# Reshaping an antibody against an archaeal core-binding domain

Our target is a core-binding (CB) domain-containing protein from a Candidatus Bathyarchaeota archaeon: MAFDKLYDYRERLERSIRRIKGMPNASYALRFLEHLTSLGLSAARISKYAALLPVILRLFEGKDLAKVTREDVERAVAWINQQPYAESTNQDVKHILKKLIQYVKCGSCTDGTPIPPESV

We start from this antibody Fv, numbered sequentially along each chain: VH: QVQLVQSGAEVKKPGASVKVSCKASGYSFSFDRIHWVRQAPGQGLEWMGTIMPLLDGTNYAQKFQGRVSMTRDTSTSTVYMELSSLRYEDTAVYYCAREDIGPVEEGSSPHDRGLDYWGQGTLVTVSS VL: QSVLTQPASVSGSPGQSITISCTGTSSNIGRYNSVSWYQQHPGKAPKLMIYEVSKRPSGVSSRFSGSKSGNTASLTISGLQAEDEADYYCFSRAGRDNWVFGGGTKLTVL

The two are predicted to dock like this:
């Protein structure tokens, strides 16, 4: 990858962080991104997560992510499945939702972290 | 066609509660933000709160915190606003209004797309 | 509850342009691109005229335009017509989980 591509991911990430800061549950999302950074995810992947997190945070407006139930996640997934997203975007949003909930409930989203019932 | 139809006018005594319904049709009910807005006679518009019918998430204006409750029934595509401990100054027309939160593309800013459809309003009169 | 300041009234003659201001703070209008404008005729529900600062819904005349600069949003009506006589309200996100209306402006067409 050229240096221009790496710089572009940093600018996208900064813009996404500004968007997230203006939303409910922002603190969970920002800590989640810091967690992913500490795990060594690529700049491209972190930028992707940050760009899609606003979709997820909007669904949970008025709900504390720490109190989200399995039923809430099932309804959110059903909504995601009904959107006119490309198949890869649909899969990415659902994957990120699962990892975010895993992080919020368990403090980690690495392989081997227990999967809470809400993330299944 | 998108339509929001509210329950009829109510007359209540001080200290009572009122529950106003707002039935949605013509769109995907669960995927919008519903605002409640009131307007006292001769006065301007006052924001009361929101409900997200999908996950029943709610936000209330500080002025109404503790007196207002917003709920939904997804099987009938209906949201409700209940205002308790009614006072004379709660006499107003109460509106529900939709804000479309539709699909958000990757990298899009979260946007407030405006209150594009309004119910007809419900007059609540508080008198002794 | 209103933290958004609008003039109480404005007036103009048919064919003229008028502008209605909506002044907030760096915590609402200055922070969010969420300003919307509503027209209300007597006895009627409000109608959305402008959203996201400057966007028009389908079916709203191009005579209506919106903008903002710093902490002030503006609604401009060009080619003023008699049916434009109404009350106008600005509305903005005021935080992560709250919104606020302006106090309203009565437009009189002379």
């Amino acid at each position: 990858m050229a240096f221009d591509k790496l710089y572009d991911y940093r600018e996208r990430l900064e813009r996404s962080i500004r968007r997230i800061k203006g939303m409910p549950n922002a603190s969970y999302a920002l800590r989640f991104l810091e967690h992913l950074t500490s795990l060594g995810l690529s700049a491209a992947r972190i930028s992707k997560y940050a760009a899609l997190l606003p979709v997820i945070l909007r669904l949970f407006e008025g709900k504390d992510l720490a109190k989200v139930t399995r039923e809430d996640v099932e309804r959110a997934v059903a909504w995601i499945n009904q959107q006119p997203y490309a198949e890869s975007t649909n899969q990415d949003v659902k994957h990120i939702l699962k990892k975010l909930i895993q992080y919020v409930k368990c403090g980690s989203c690495t392989d081997g972290t227990p999967i809470p019932p809400e993330s299944v | 066609q998108v339509q929001l139809v509210q329950s009829g006018a109510e007359v209540k005594k001080p200290g009572a509660s009122v529950k106003v319904s707002c039935k949605a049709s013509g769109y995907s009910f669960s995927f919008d933000r519903i605002h409640w807005v009131r307007q006292a006679p001769g006065q301007g518009l006052e924001w009361m709160g929101t409900i997200m019918p999908l996950l029943d998430g709610t936000n209330y204006a500080q002025k109404f915190q503790g007196r207002v409750s917003m709920t939904r029934d997804t099987s009938t595509s209906t949201v409700y606003m209940e205002l308790s401990s009614l006072r004379y100054e709660d006499t107003a027309v109460y509106y529900c209004a939709r804000e479309d939160i539709g699909p958000v593309e990757e990298g899009s800013s979260p946007h407030d797309r405006g209150l594009d459809y309004w119910g007809q309003g419900t007059l609540v009169t508080v008198s002794s | 509850q209103s933290v958004l300041t609008q003039p109480a009234s404005v007036s103009g003659s048919p064919g003229q342009s008028i502008t209605i201001s909506c002044t907030g703070t760096s915590s609402n209008i200055g922070r969010y691109n969420s300003v919307s404008w509503y027209q209300q005729h007597p006895g009627k529900a409000p109608k959305l005229m402008i959203y996201e600062v400057s966007k028009r819904p389908s079916g709203v005349s191009s005579r209506f335009s919106g903008s903002k600069s710093g902490n002030t949003a503006s609604l401009t009506i060009s080619g003023l017509q008699a049916e434009d006589e109404a009350d106008y309200y600005c509305f903005s996100r005021a935080g992560r989980d709250n919104w606020v209306f302006g106090g309203g402006t009565k437009l009189t067409v002379l």

Every structure and binding change here is computed, not measured.

## Heavy-chain G57P/I101P, light-chain R96T

We begin with heavy-chain G57P/I101P and light-chain R96T, and predicted affinity decreases sharply. In the starting baseline, heavy-chain I101 rests against target R58, while light-chain R96 lies along target G22 to P24 and hydrogen-bonds to the K21 backbone. The variant cannot be placed reliably. Threonine may lack the reach, or the prolines may distort their loops.

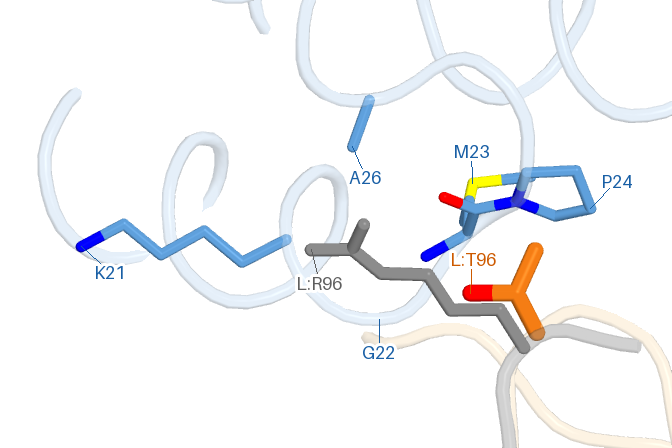
Light-chain R96T, overlaid on the baseline near target K21 to P24, with the old side chain gray, the new orange and target residues blue. Only one of the repeated predictions is pictured each time, with dashes for its possible hydrogen bonds; the text counts only contacts that most of the models share.

## Heavy-chain L55H/P103I

Heavy-chain L55H/P103I is predicted to stabilize the complex. Histidine keeps leucine's contacts with target F60 and D72, and its polar ring adds hydrogen bonds to the L59 and E61 backbone.

In CDR-H3, proline only grazes target Q83 and Y85. Isoleucine settles against both and against V55, with a backbone hydrogen bond to Q83. Heavy-chain E99 also gains a salt bridge to target R58. Either substitution could supply the benefit, and both enter the baseline.

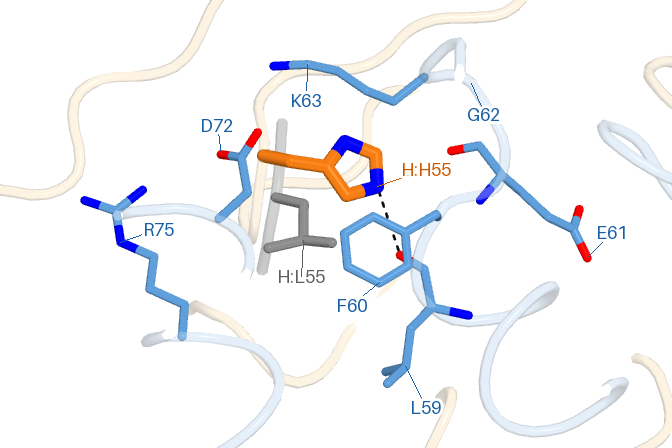
Heavy-chain L55H beside target L59 to K63, D72 and R75.

## Heavy-chain R33H, light-chain R31H/R96W

Combining heavy-chain R33H with light-chain R31H/R96W is computed to be unfavorable. Heavy-chain H33 still touches target E61, but the salt bridge is gone. The light-chain substitutions give up hydrogen bonds to the target backbone at R18 and K21. Arginine's long polar reach probably matters at one or more of these sites.

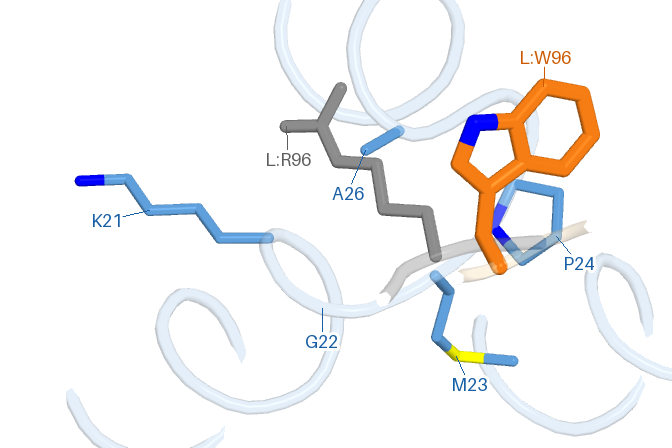
Light-chain R96W beside target K21 to P24.

## Heavy-chain D56G/V104I

With heavy-chain D56G/V104I, predicted affinity decreases greatly. Glycine removes the carboxylate that pairs with target K63, while isoleucine enlarges a residue with no consistent contact in the baseline. The missing salt bridge is a plausible cause, but we have no dependable structure to check.

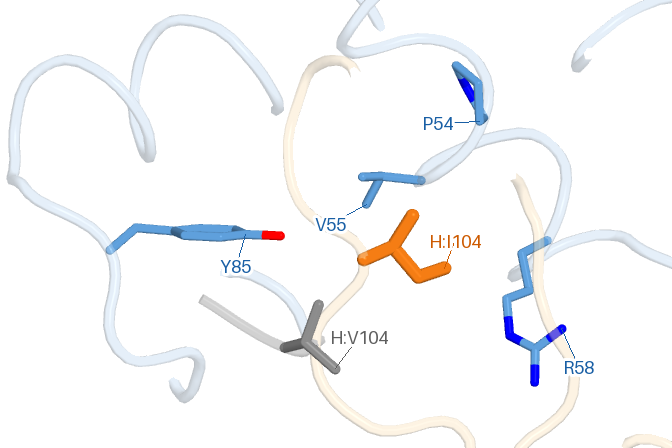
Heavy-chain V104I, overlaid on the baseline near target P54, V55, R58 and Y85.

## Heavy-chain H55L/G57F/I103P

Heavy-chain H55L/G57F/I103P is predicted to destabilize the complex severely. It reverses both accepted substitutions and puts a ring where glycine skims target G62 and K63. The antibody now docks differently, with the leucine near target L13 and I46 and the phenylalanine against target Y9 and R10. Perhaps the original site has no room for that ring.

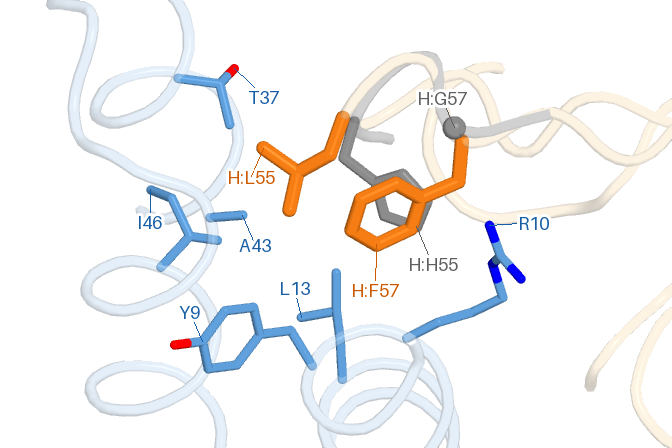
Heavy-chain H55L/G57F near target Y9, R10, L13 and I46, with the baseline antibody overlaid on the variant.

## Heavy-chain I101D/I103P

The next variant, heavy-chain I101D/I103P, is computed to be highly unfavorable. The baseline isoleucines cover target W79, V55 and Y85. Their replacements land elsewhere, aspartate pairing with target R18 and proline meeting target G22, and heavy-chain R33 loses its bridge to target E61. The new charge pair apparently cannot repay these losses.

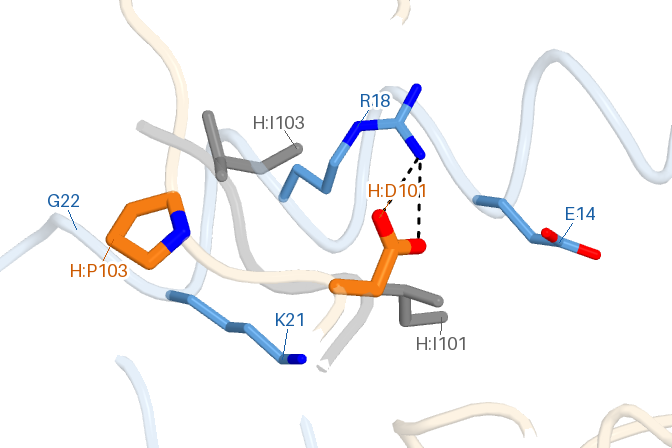
Heavy-chain I101D/I103P near target R18, K21 and G22, with the baseline antibody overlaid on the variant.

## Heavy-chain P110Y, light-chain R93H

Pair heavy-chain P110Y with light-chain R93H, and predicted affinity decreases steeply. In the baseline, the proline nestles against target P54, V55 and R58, and the arginine forms a salt bridge with target E61. No convincing arrangement emerges for the variant. Tyrosine may be too bulky, and a mostly neutral histidine is likely a poor partner for glutamate.

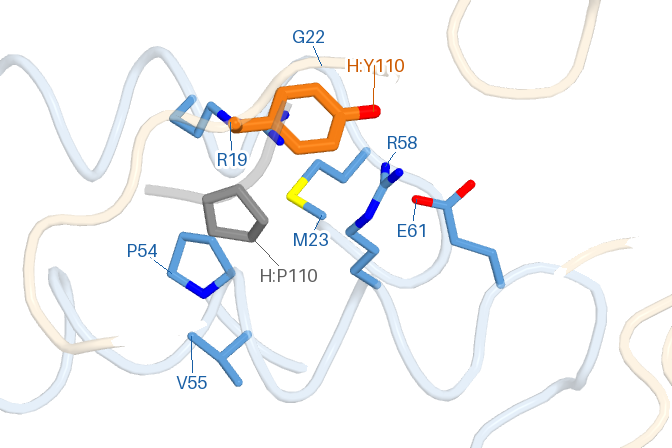
Heavy-chain P110Y, overlaid on the baseline near target R19, P54, V55 and R58.

## Heavy-chain D100E/G102R

Heavy-chain D100E/G102R is predicted to destabilize the complex strongly. Glutamate loses aspartate's faint contact with target R58. Arginine only brushes that same residue, where glycine skirts target W79 and Q83. These marginal contacts explain little, though loop strain or repulsion between the arginines is possible.

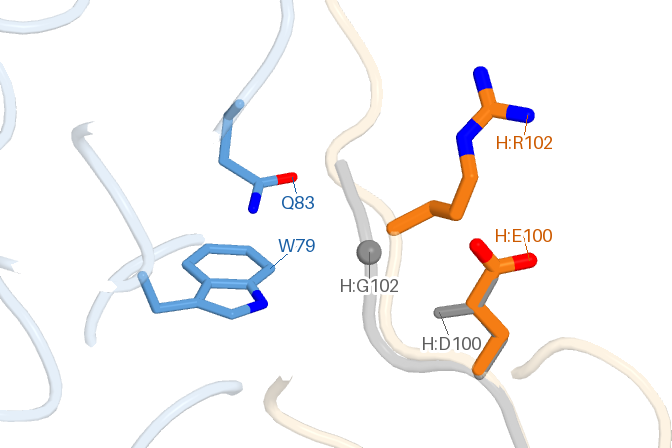
Heavy-chain D100E/G102R with target W79 and Q83.

## Heavy-chain T58S/I101L, light-chain D97G

With heavy-chain T58S/I101L and light-chain D97G, predicted affinity increases. Leucine keeps isoleucine's contact with target W79 and adds packing and a backbone hydrogen bond to R58. The new glycine's backbone bonds to target E61, perhaps helped by the removal of a nearby negative charge.

There are costs: serine loses threonine's backbone hydrogen bond to target G62, and heavy-chain D112 loses its salt bridge to target R58. We cannot apportion the credit, and all three substitutions join the baseline.

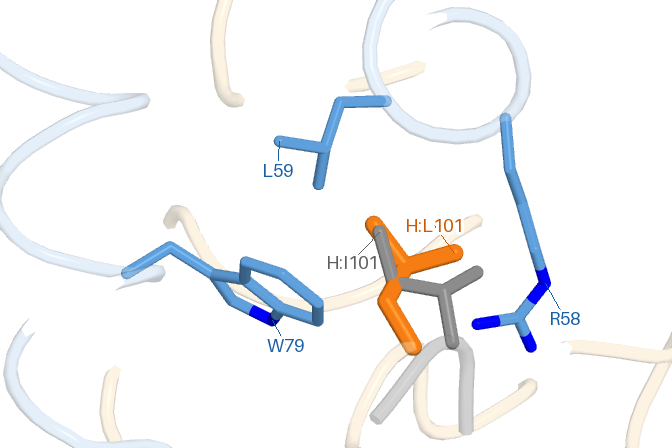
Heavy-chain I101L beside target R58, L59 and W79.

## Heavy-chain D100E/E105S

Heavy-chain D100E/E105S is computed to be unfavorable. The backbone at heavy-chain position 100 bonds to target R58 with either side chain, and position 105 has no lasting contact before or after. The contacts leave this result unexplained.

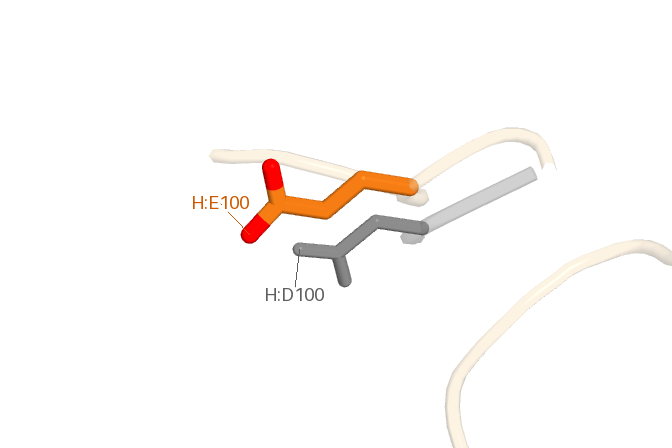
Heavy-chain D100E, with no target residue close enough to draw.

## Heavy-chain L54V/L101W

For heavy-chain L54V/L101W, predicted affinity decreases markedly. The shorter valine holds target R75 but lets go of D72 and A76. Tryptophan spreads over target R58, L59 and W79, yet the backbone hydrogen bond to R58 disappears. Heavy-chain F31 and M52 also lose contacts, so the larger ring may be displacing its neighbors.

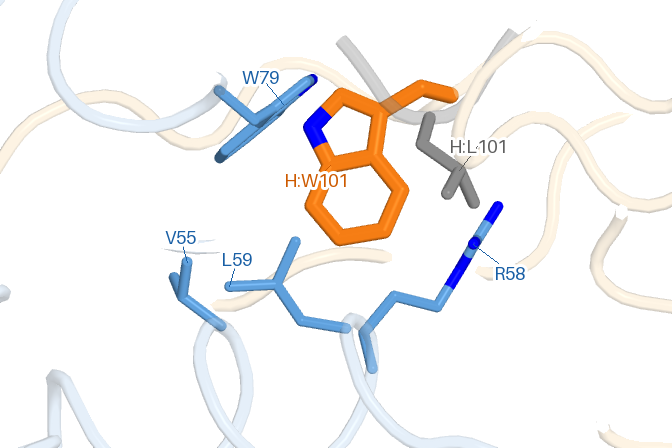
Heavy-chain L101W among target V55, R58, L59 and W79.

## Heavy-chain M52L/L101D/G102E

Heavy-chain M52L/L101D/G102E is computed to be very unfavorable. In the baseline, the methionine touches target L59 and the leucine lies against target R58 and W79. The variant's placement is uncertain. Acids might seem suited to target R58, but burying them beside W79 probably costs too much in lost hydration.

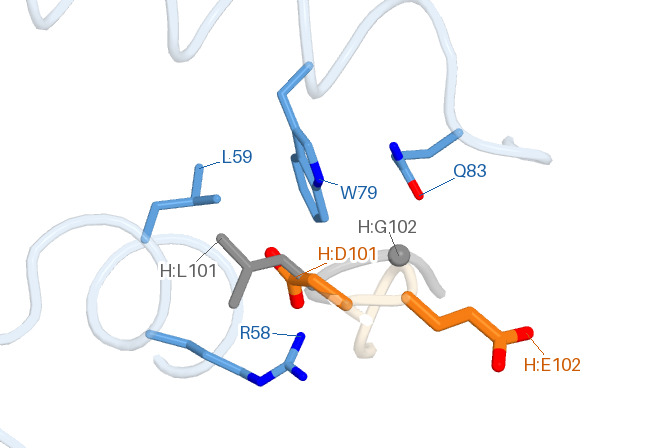
Heavy-chain L101D/G102E, overlaid on the baseline near target R58, L59, W79 and Q83.

## Heavy-chain L101P/E106I, light-chain Y32N

Together, heavy-chain L101P/E106I and light-chain Y32N are predicted to destabilize the complex. Proline loses target W79 and scarcely reaches R58. Isoleucine trades glutamate's hydrogen bonds to target A86 and T89 for packing against L52 and T89. Asparagine loses tyrosine's hold on target G22. The new packing seems too little to compensate.

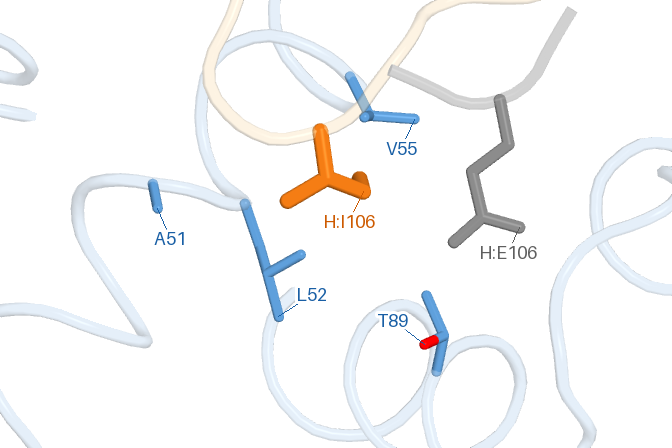
Heavy-chain E106I near target A51, L52, V55 and T89, with the baseline antibody overlaid on the variant.

## Heavy-chain E106I/H111W, light-chain R96W

Heavy-chain E106I/H111W with light-chain R96W leaves predicted affinity essentially unchanged. Isoleucine again exchanges hydrogen bonds for contact with target L52. Heavy-chain position 111 keeps its bond to target R58, which runs through the antibody backbone. Light-chain W96 bonds to the target backbone at G22 instead of K21 and M23, and covers M23, P24 and E61. Gains and losses may cancel, and the baseline stays.

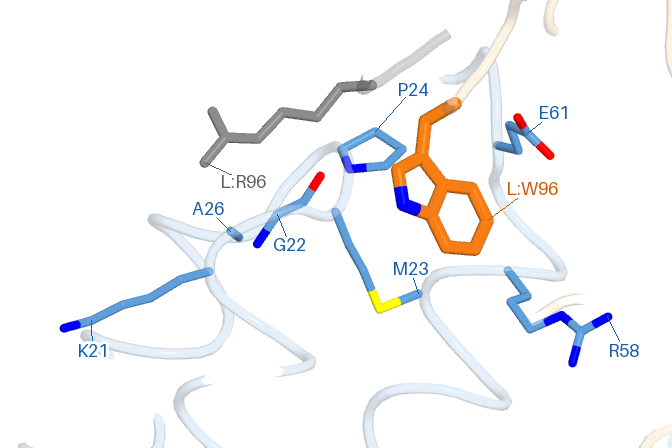
Light-chain R96W beside target K21 to P24 and E61.

## Heavy-chain R33L, light-chain R96N

Heavy-chain R33L with light-chain R96N is predicted to destabilize the complex greatly. Leucine cannot replace the salt bridge to target E61, and asparagine may fall short of the target backbone at K21 and M23. Without a trustworthy structure for this variant, both explanations remain inferences.

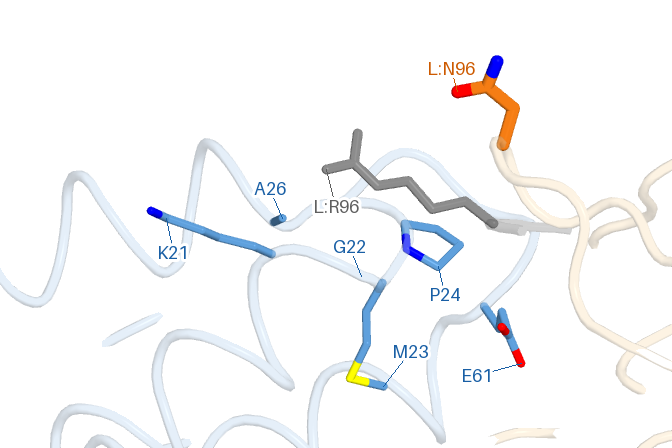
Light-chain R96N, overlaid on the baseline near target K21 to P24 and E61.

## Heavy-chain G57S/G102E/D112N

Introduce heavy-chain G57S/G102E/D112N, and predicted affinity decreases sharply. The original residues make only glancing contacts, the first with target G62 and the others around target R58, and the variant has no well-defined placement. The glycines may permit loop shapes that larger residues resist.

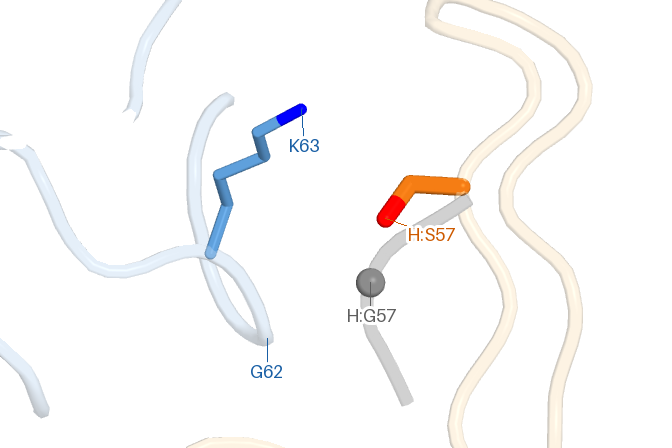
Heavy-chain G57S, overlaid on the baseline near target G62 and K63.

## Heavy-chain L55H/T58S/I101L/P103I, light-chain D97G

Our best design carries these five substitutions. Its predicted affinity increases greatly over the start, and its interface is modelled with confidence.

Here is its sequence: VH: QVQLVQSGAEVKKPGASVKVSCKASGYSFSFDRIHWVRQAPGQGLEWMGTIMPLHDGSNYAQKFQGRVSMTRDTSTSTVYMELSSLRYEDTAVYYCAREDLGIVEEGSSPHDRGLDYWGQGTLVTVSS VL: QSVLTQPASVSGSPGQSITISCTGTSSNIGRYNSVSWYQQHPGKAPKLMIYEVSKRPSGVSSRFSGSKSGNTASLTISGLQAEDEADYYCFSRAGRGNWVFGGGTKLTVL

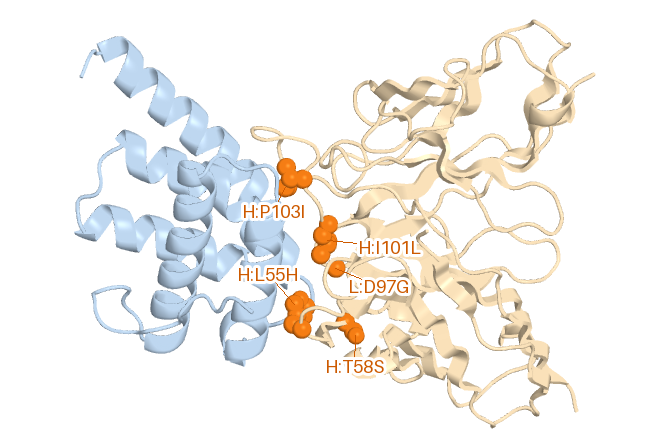
The final complex, target pale blue and antibody pale orange, with side chains that differ from the start as orange spheres.

So what does this target want? Around target W79 and Y85, the predictions favor medium-sized hydrophobic side chains, heavy-chain L101 and I103, alongside the aromatic F31. Along the target backbone from L59 to K63, they favor a residue that both packs and hydrogen-bonds, heavy-chain H55, with heavy-chain L54 covering the neighboring helix. Compact heavy-chain P110 fits against target P54 and V55.

The favored designs also pair the central charges: heavy-chain R33 and light-chain R93 meet target E61, and heavy-chain E99 meets target R58. Light-chain R31, Y32 and R96 offer long hydrogen-bond donors to the target backbone between R18 and M23. Heavy-chain positions 106 and 111 and light-chain position 96 tolerate more hydrophobic residues, at least in one combination.

The predictions argue against aspartate, proline or tryptophan at heavy-chain position 101, against replacing heavy-chain G57 or G102, and against removing the arginines that face target E61. Every variant changes several residues at once, so each of these preferences is an inference.